The target was mouse FYVE, RhoGEF and PH domain-containing protein 5 (Fgd5).

Target sequence: RALVIAQELLSSEKAYVQMLQHLSLDFHGAVLRALENVEQEGREPLAQEELRQGLRELPAICDLHQGILESLEQRLGDCGEGQPQVADIFLAREQEFEHHAAHILQFDRYLGLLAESCLLSPRLATTVREFEQSSQGGGQSMKHRMLRVVQRLFQYQVLLTDYLNNLCPDSAEYDNTQSALTLISKVTDRANES

Starting nanobody, numbered sequentially along the chain: QLQLVETGGGLVKPGGSLRLSCVVSGFTFSRYWMAWVRQAPGKELEWVSSISQGGSHTFYEDSVKGRFTISTDNAKNTLYLQMSSLKPEDTAVYYCARMSKYLRTEYEFFDHWGQGTQVTVSS

Co-folded model of the target and the binder:
Amino acid sequence: RALVIAQELLSSEKAYVQMLQHLSLDFHGAVLRALENVEQEGREPLAQEELRQGLRELPAICDLHQGILESLEQRLGDCGEGQPQVADIFLAREQEFEHHAAHILQFDRYLGLLAESCLLSPRLATTVREFEQSSQGGGQSMKHRMLRVVQRLFQYQVLLTDYLNNLCPDSAEYDNTQSALTLISKVTDRANES
Amino acid sequence: QLQLVETGGGLVKPGGSLRLSCVVSGFTFSRYWMAWVRQAPGKELEWVSSISQGGSHTFYEDSVKGRFTISTDNAKNTLYLQMSSLKPEDTAVYYCARMSKYLRTEYEFFDHWGQGTQVTVSS
Repeated sequence: RALVIAQELLSSEKAYVQMLQHLSLDFHGAVLRALENVEQEGREPLAQEELRQGLRELPAICDLHQGILESLEQRLGDCGEGQPQVADIFLAREQEFEHHAAHILQFDRYLGLLAESCLLSPRLATTVREFEQSSQGGGQSMKHRMLRVVQRLFQYQVLLTDYLNNLCPDSAEYDNTQSALTLISKVTDRANES
Repeated sequence: QLQLVETGGGLVKPGGSLRLSCVVSGFTFSRYWMAWVRQAPGKELEWVSSISQGGSHTFYEDSVKGRFTISTDNAKNTLYLQMSSLKPEDTAVYYCARMSKYLRTEYEFFDHWGQGTQVTVSS
């Protein structure tokens, strides 16, 4: 039962990282191209350097989850018959998780700044709207897509709670899973400050 | 049997207010994220607002922030959307949706939907 839940964590992480990679590559590129076009016309959008800096937050978010996926693939790819061990994957990234809430909040602030800049720059607004309306964008706003990042932290809590309930209470993995849940809960609360 | 039933839609003038309700049954309401999603005629579905499990955190699309308030009443198993300062652009069918616990594909976000309630904002 614990192994089944660990495999669900892996498969859902694959789908989530695919979404992040799609978002990071396509949106990041679209915004950078729009900023270059404004510079070529001799106009600078309000807070252009802040927009460029905020774009760095999305790769930082993606890097954390890519690392988790790679570790899950290594740990579970061999289909061992023993008890799974995945909690340390999260605990090993404690420092990255502690910064993760800040990356999420900074990216949310960036989205607000982008929206304001779109009001002042029709070319930037057009580029962002075209990305959102593309077949890859599916007409969904960037705020909605950011919700998936926050939701994933809650999904980790659900998955790890189910996992914990299927571990031997005397095991080191049980204790490690409790610690991982504490870590993720703290990050989730910080990421949801509005 | 899992059900989500929306009510509260109607015709309202610009600047007016409506409160949508979604009564749920067949699952533990407080263990799921819930959302409102709308669809204007001929348009794609547009996420409007979400509320975390237990009701502690709320999220809004930028175009409705400050005008709409999502909330829950756990005793009544009911999700609400209080809409104020309504604009013609808010005209749509509004759906109550339960957010998936797990993302199975990069496009799947909601696993259960209500039938929708029509909101029309016009002079």

All structures and outcomes here were computed rather than measured, and real binding may differ.

## Candidate 1: positions 59 and 100

The nanobody received F59->A in CDR2 and S100->Y in CDR3. F59 had rested against target L147, V150 and N192, while the backbone of S100 had hydrogen-bonded to target Q151.

The result was a predicted loss, so the starting design remained the template. The binder could not be placed reliably, leaving no contacts to interpret. Removing one ring may have left a gap, and adding another may have caused crowding.

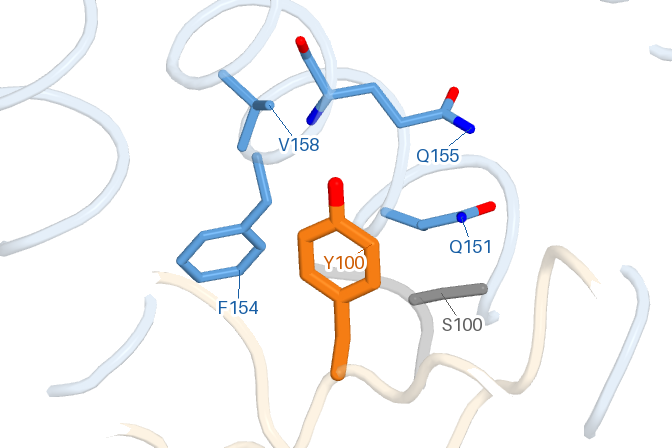
S100->Y near target Q151, F154 and Q155, with the old binder overlaid on the new pose (old side chain gray, new orange, target residues blue). Here and below, any dashes link polar atoms that lie close in one sampled model; the discussion ignores those that don't recur across predictions.

## Candidate 2: positions 102 and 109

Y102->I and F109->Q replaced two CDR3 aromatics. Y102 had touched target E8 and L159 and hydrogen-bonded to D162; F109 had lain against target H144 and R148.

Predicted stability was about the same, and the template was kept. I102 retained only target L159, while Q109 preserved the old contacts and added hydrogen bonds to target Q140 and H144. Gains and losses may have cancelled.

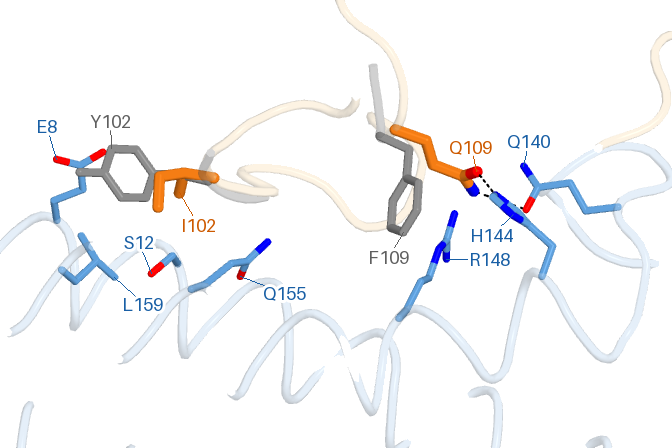
F109->Q and Y102->I with target E8, Q140, H144, R148 and L159.

## Candidate 3: positions 59 and 99

F59->H was paired with M99->S. Both original residues had touched target L147, with F59 also reaching target V150 and N192, and M99 reaching target Q151.

The pair was predicted to destabilize the complex and was dropped. No dependable pose emerged. Both replacements were smaller and more polar, so poorer burial of target L147 was a plausible cause.

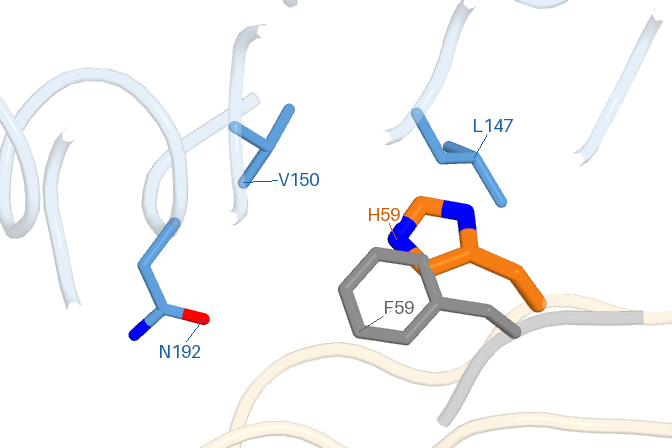
F59->H with target L147, V150 and N192.

## Candidate 4: positions 59 and 103

F59->Y added a hydroxyl to the ring that had met target L147, V150 and N192. L103->M altered a CDR3 residue that had touched target Y16.

This brought a predicted gain, and the candidate became the template. Y59 stayed on target L147 and hydrogen-bonded to N192, while M103 settled against target M19. Tyrosine may have added a polar bond while preserving aromatic packing, and flexible methionine may have fitted the helical surface better. Neither change was tested alone.

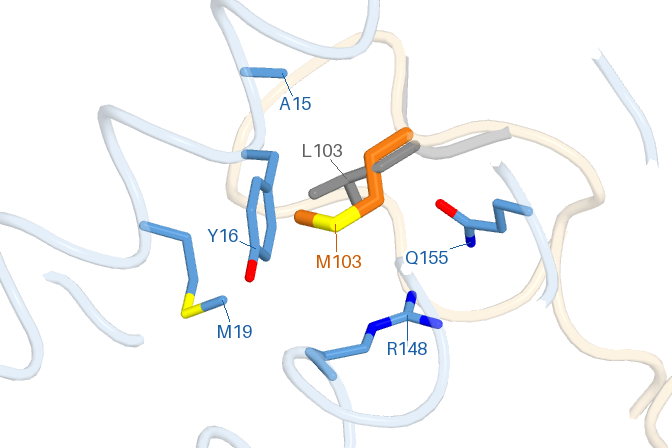
L103->M with target A15, Y16 and M19.

## Candidate 5: positions 57 and 109

H57->Y was combined with F109->Q. In the template, H57 of CDR2 had touched target F154 and N192. F109 had contacted target Q140, H144 and R148, bonding to the last through its own backbone.

The prediction was essentially unchanged, and neither change was kept. Y57 formed hydrogen bonds to target A191 and N192, whereas Q109 touched and bonded to target H144 alone. Binder Y102 also lost its bond to target D162, so the new polar contacts may merely have offset those given up.

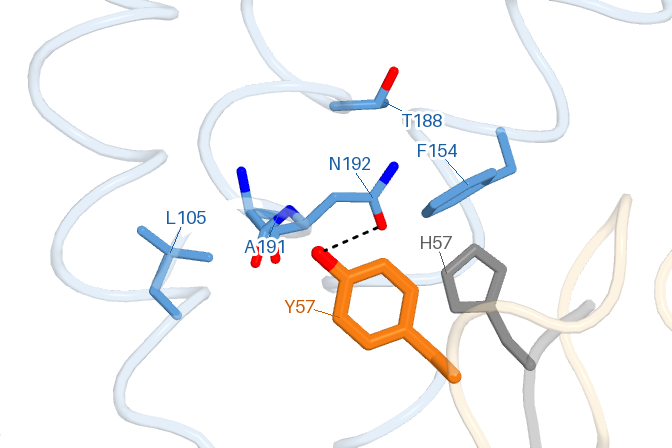
H57->Y with target F154, A191 and N192.

## Candidate 6: positions 59 and 109

Next came Y59->L and F109->H. Y59 had covered target L147 and bonded to N192, and F109 had sat against target Q140, H144 and R148.

A large predicted loss left the template in place. The modelled arrangement was too uncertain to give contacts. Leucine may have been a poor substitute for a flat ring, although the histidine could also have contributed.

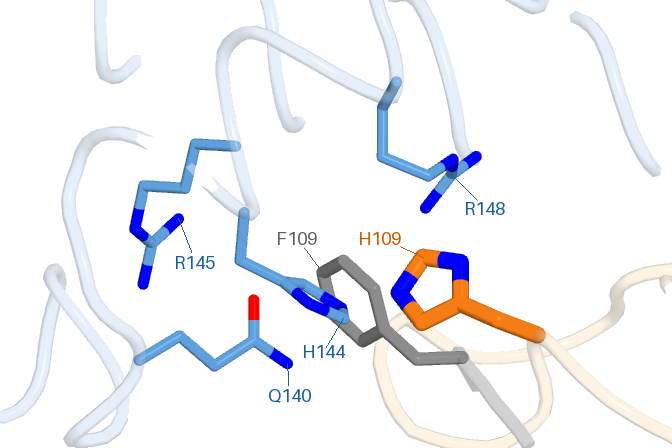
F109->H with target Q140, H144 and R148.

## Candidate 7: histidine at 59

Y59->H was made alone, replacing the tyrosine that had contacted target L147 and N192.

It was predicted to destabilize the complex greatly and was not retained. Although no reliable pose was found, the single change suggested that aromaticity was insufficient here. Histidine was probably too small or too polar for the surface around target L147.

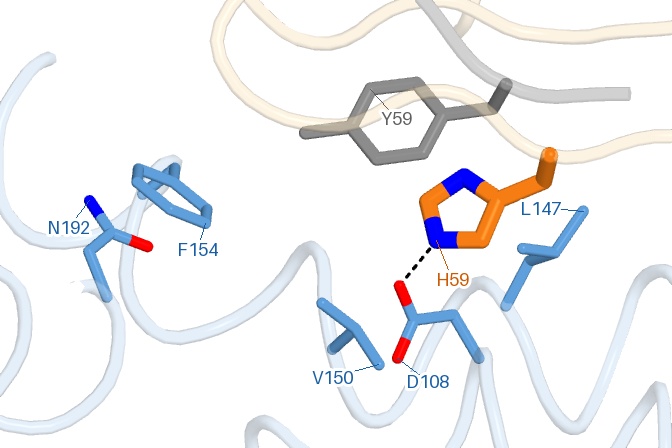
Y59->H with target D108, L147, V150 and N192.

## Candidate 8: alanine at 59

Y59->A removed both the ring that had met target L147 and the hydroxyl that had bonded to target N192.

The predicted loss was large, and the template stood. Again the binder had no trustworthy placement. Since phenylalanine had supported a pose without a hydroxyl, the large hydrophobic ring seemed the more important feature.

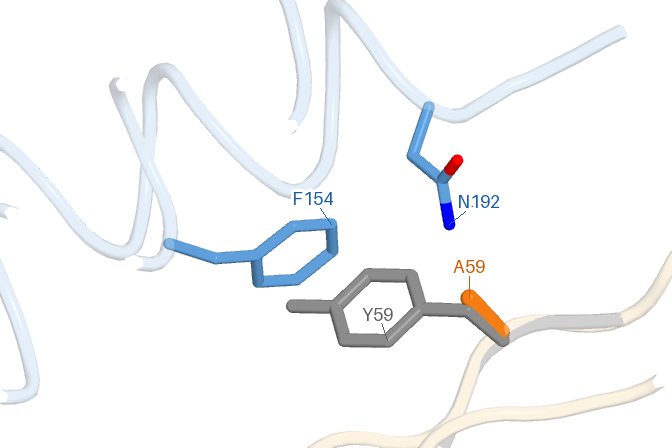
Y59->A with target F154 and N192, the old binder overlaid on the new pose.

## Candidate 9: positions 33 and 57

W33->Y in CDR1 accompanied H57->I. W33 had spanned target L147, Q151 and F154, and H57 had touched target F154 and N192.

Together they gave a large predicted loss and were discarded. No pose could be assigned with confidence. Tyrosine may have been too small to bridge successive helical turns as tryptophan had, but its effect could not be separated from that of I57.

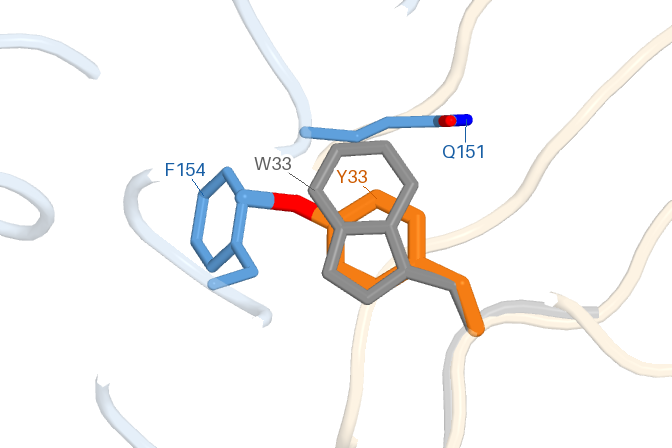
W33->Y with target Q151 and F154, the old binder overlaid on the new pose.

## Candidate 10: positions 99 and 109

M99->E and F109->Y made CDR3 more polar. In the template, M99 had touched only target Q151, while F109 had met target Q140, H144 and R148.

These changes were predicted to stabilize the complex, and both entered the template. E99 formed a salt bridge with target R148 and a hydrogen bond to Q151, while Y109 kept the same neighbours. Pairing a carboxylate with the arginine was a plausible explanation, though the gain belonged to the two changes jointly.

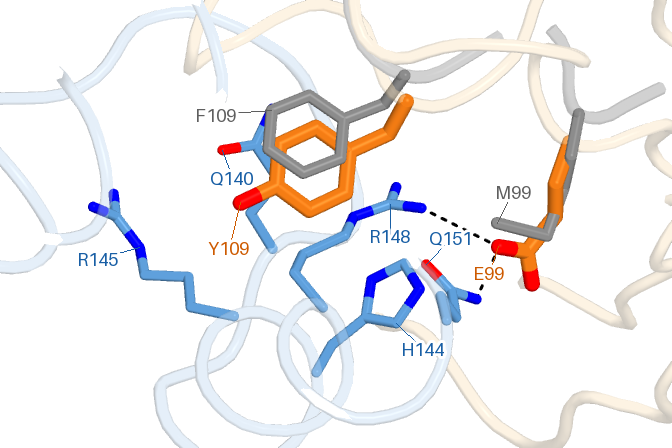
F109->Y and M99->E with target Q140, H144, R148 and Q151.

## Candidate 11: positions 53 and 101

Q53->P in CDR2 came with K101->V in CDR3. Q53 had touched target F154 and bonded to its backbone. K101 had leaned on target V158 and formed a salt bridge with D162.

A large predicted gain made this the new template. P53 stayed against target F154 and made a backbone hydrogen bond to N192, while V101 nestled among target Q155, V158 and L159. Elsewhere, binder Y32 reached target V158, and binder S56 and H57 gained bonds to target N192 and A191, respectively.

Valine may have suited the hydrophobic patch well enough to outweigh the lost salt bridge, and proline may have steadied CDR2. Their separate shares were unknown.

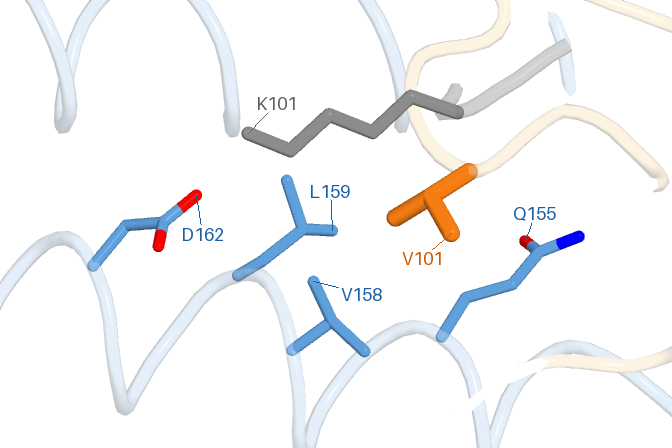
K101->V with target Q155, V158, L159 and D162.

## Candidate 12: positions 56 and 106

The changes were S56->K and E106->V. S56 had hydrogen-bonded to target N192. E106, in CDR3, had lain along target Q18, M19 and H22, bonding to the histidine.

The outcome was a predicted loss, and the template was unchanged. K56 reached the backbone of target N192, E193 and S194. V106 touched target A15, Q18 and M19 but lost H22, and binder H57, Y60 and S100 each lost a hydrogen bond. The lysine's longer reach apparently did not compensate.

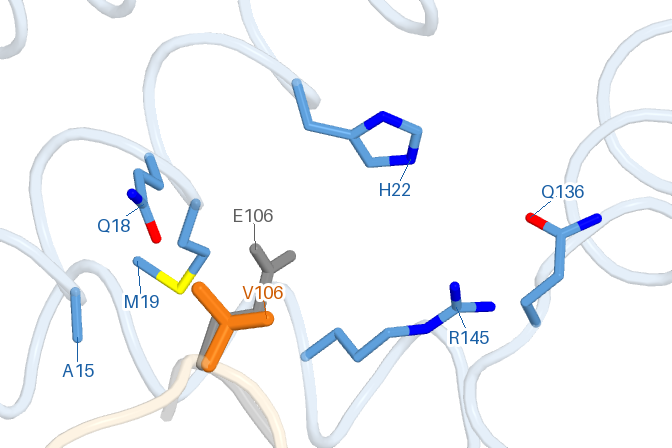
E106->V with target A15, Q18, M19 and H22.

## Candidate 13: position 100

S100->L was the only change. The serine had hydrogen-bonded to target R148 through its side chain, and to target R148 and Q155 through its backbone.

Leucine was predicted to destabilize the complex severely and was not kept. It only grazed target Q155, and binder Y32, P53 and S56 lost contacts while others formed. A small polar residue probably helped seat the loop, a reading consistent with the earlier loss involving S100->Y.

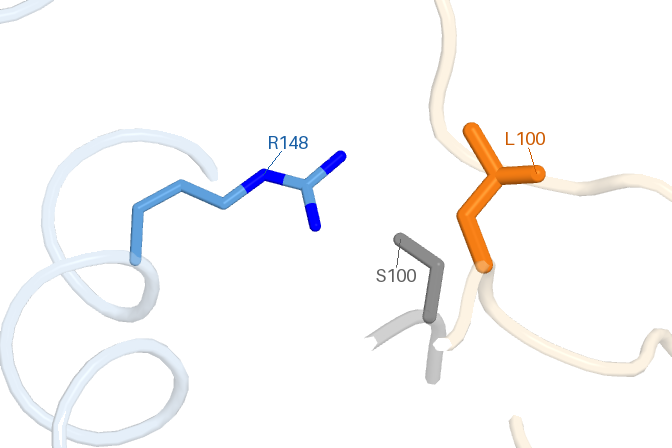
S100->L with target R148.

## Candidate 14: positions 109 and 110

Y109->Q and F110->S replaced adjacent CDR3 rings. Y109 had contacted target Q140, H144 and R148, and F110 had also rested on target H144.

The predicted loss was large, so neither was adopted. Q109 kept those neighbours and bonded to target Q140 and R148, but S110 made no lasting target contact, and binder W47 and Y60 lost contacts with target K143. Glutamine at 109 had appeared in two neutral candidates, which pointed toward F110, or the removal of both rings together, without isolating the cause.

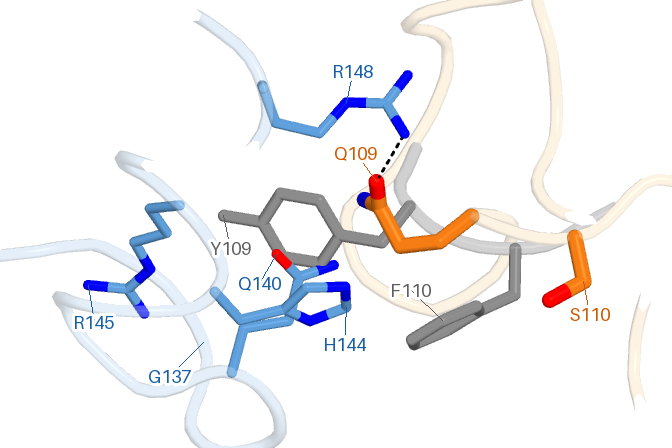
Y109->Q and F110->S with target Q140, H144 and R148.

## What the predictions favored

Candidate 11 was the best overall, with a confidently modelled interface and a large predicted gain over the start. It carried Q53->P, F59->Y, M99->E, K101->V, L103->M and F109->Y.

Final sequence: QLQLVETGGGLVKPGGSLRLSCVVSGFTFSRYWMAWVRQAPGKELEWVSSISPGGSHTYYEDSVKGRFTISTDNAKNTLYLQMSSLKPEDTAVYYCARESVYMRTEYEYFDHWGQGTQVTVSS

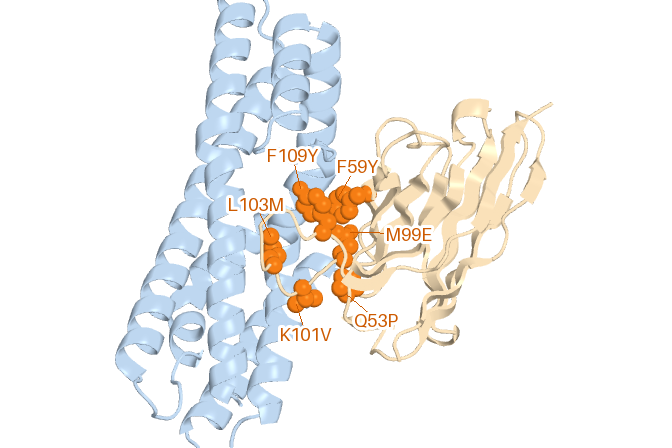
The whole final complex, with the target pale blue, the binder pale orange and side chains that differ from the start as orange spheres.

The clearest preferences came from single changes. The predictions favored a large aromatic at binder position 59, against target L147, and a small polar serine at 100, bonded to target R148. In the final model Y59 also touched target F107 and D108 but no longer bonded to N192, again suggesting that its ring mattered most.

Paired changes gave less direct support for glutamate at 99 opposite target R148, valine at 101 against target V158 and L159, proline at 53 beside target F154, and methionine at 103, which ended up against target A15 and Y16. They also favored keeping binder W33 across target L147, Q151 and F154, binder S56 near target N192, binder E106 near target H22, and rings at 109 and 110 around target H144.

The predictions argued against histidine or alanine at 59, bulk at 100, and removing both rings at 109 and 110. Overall, they favored broad aromatic packing along the target helix, with polar side chains where a matching partner lay within reach.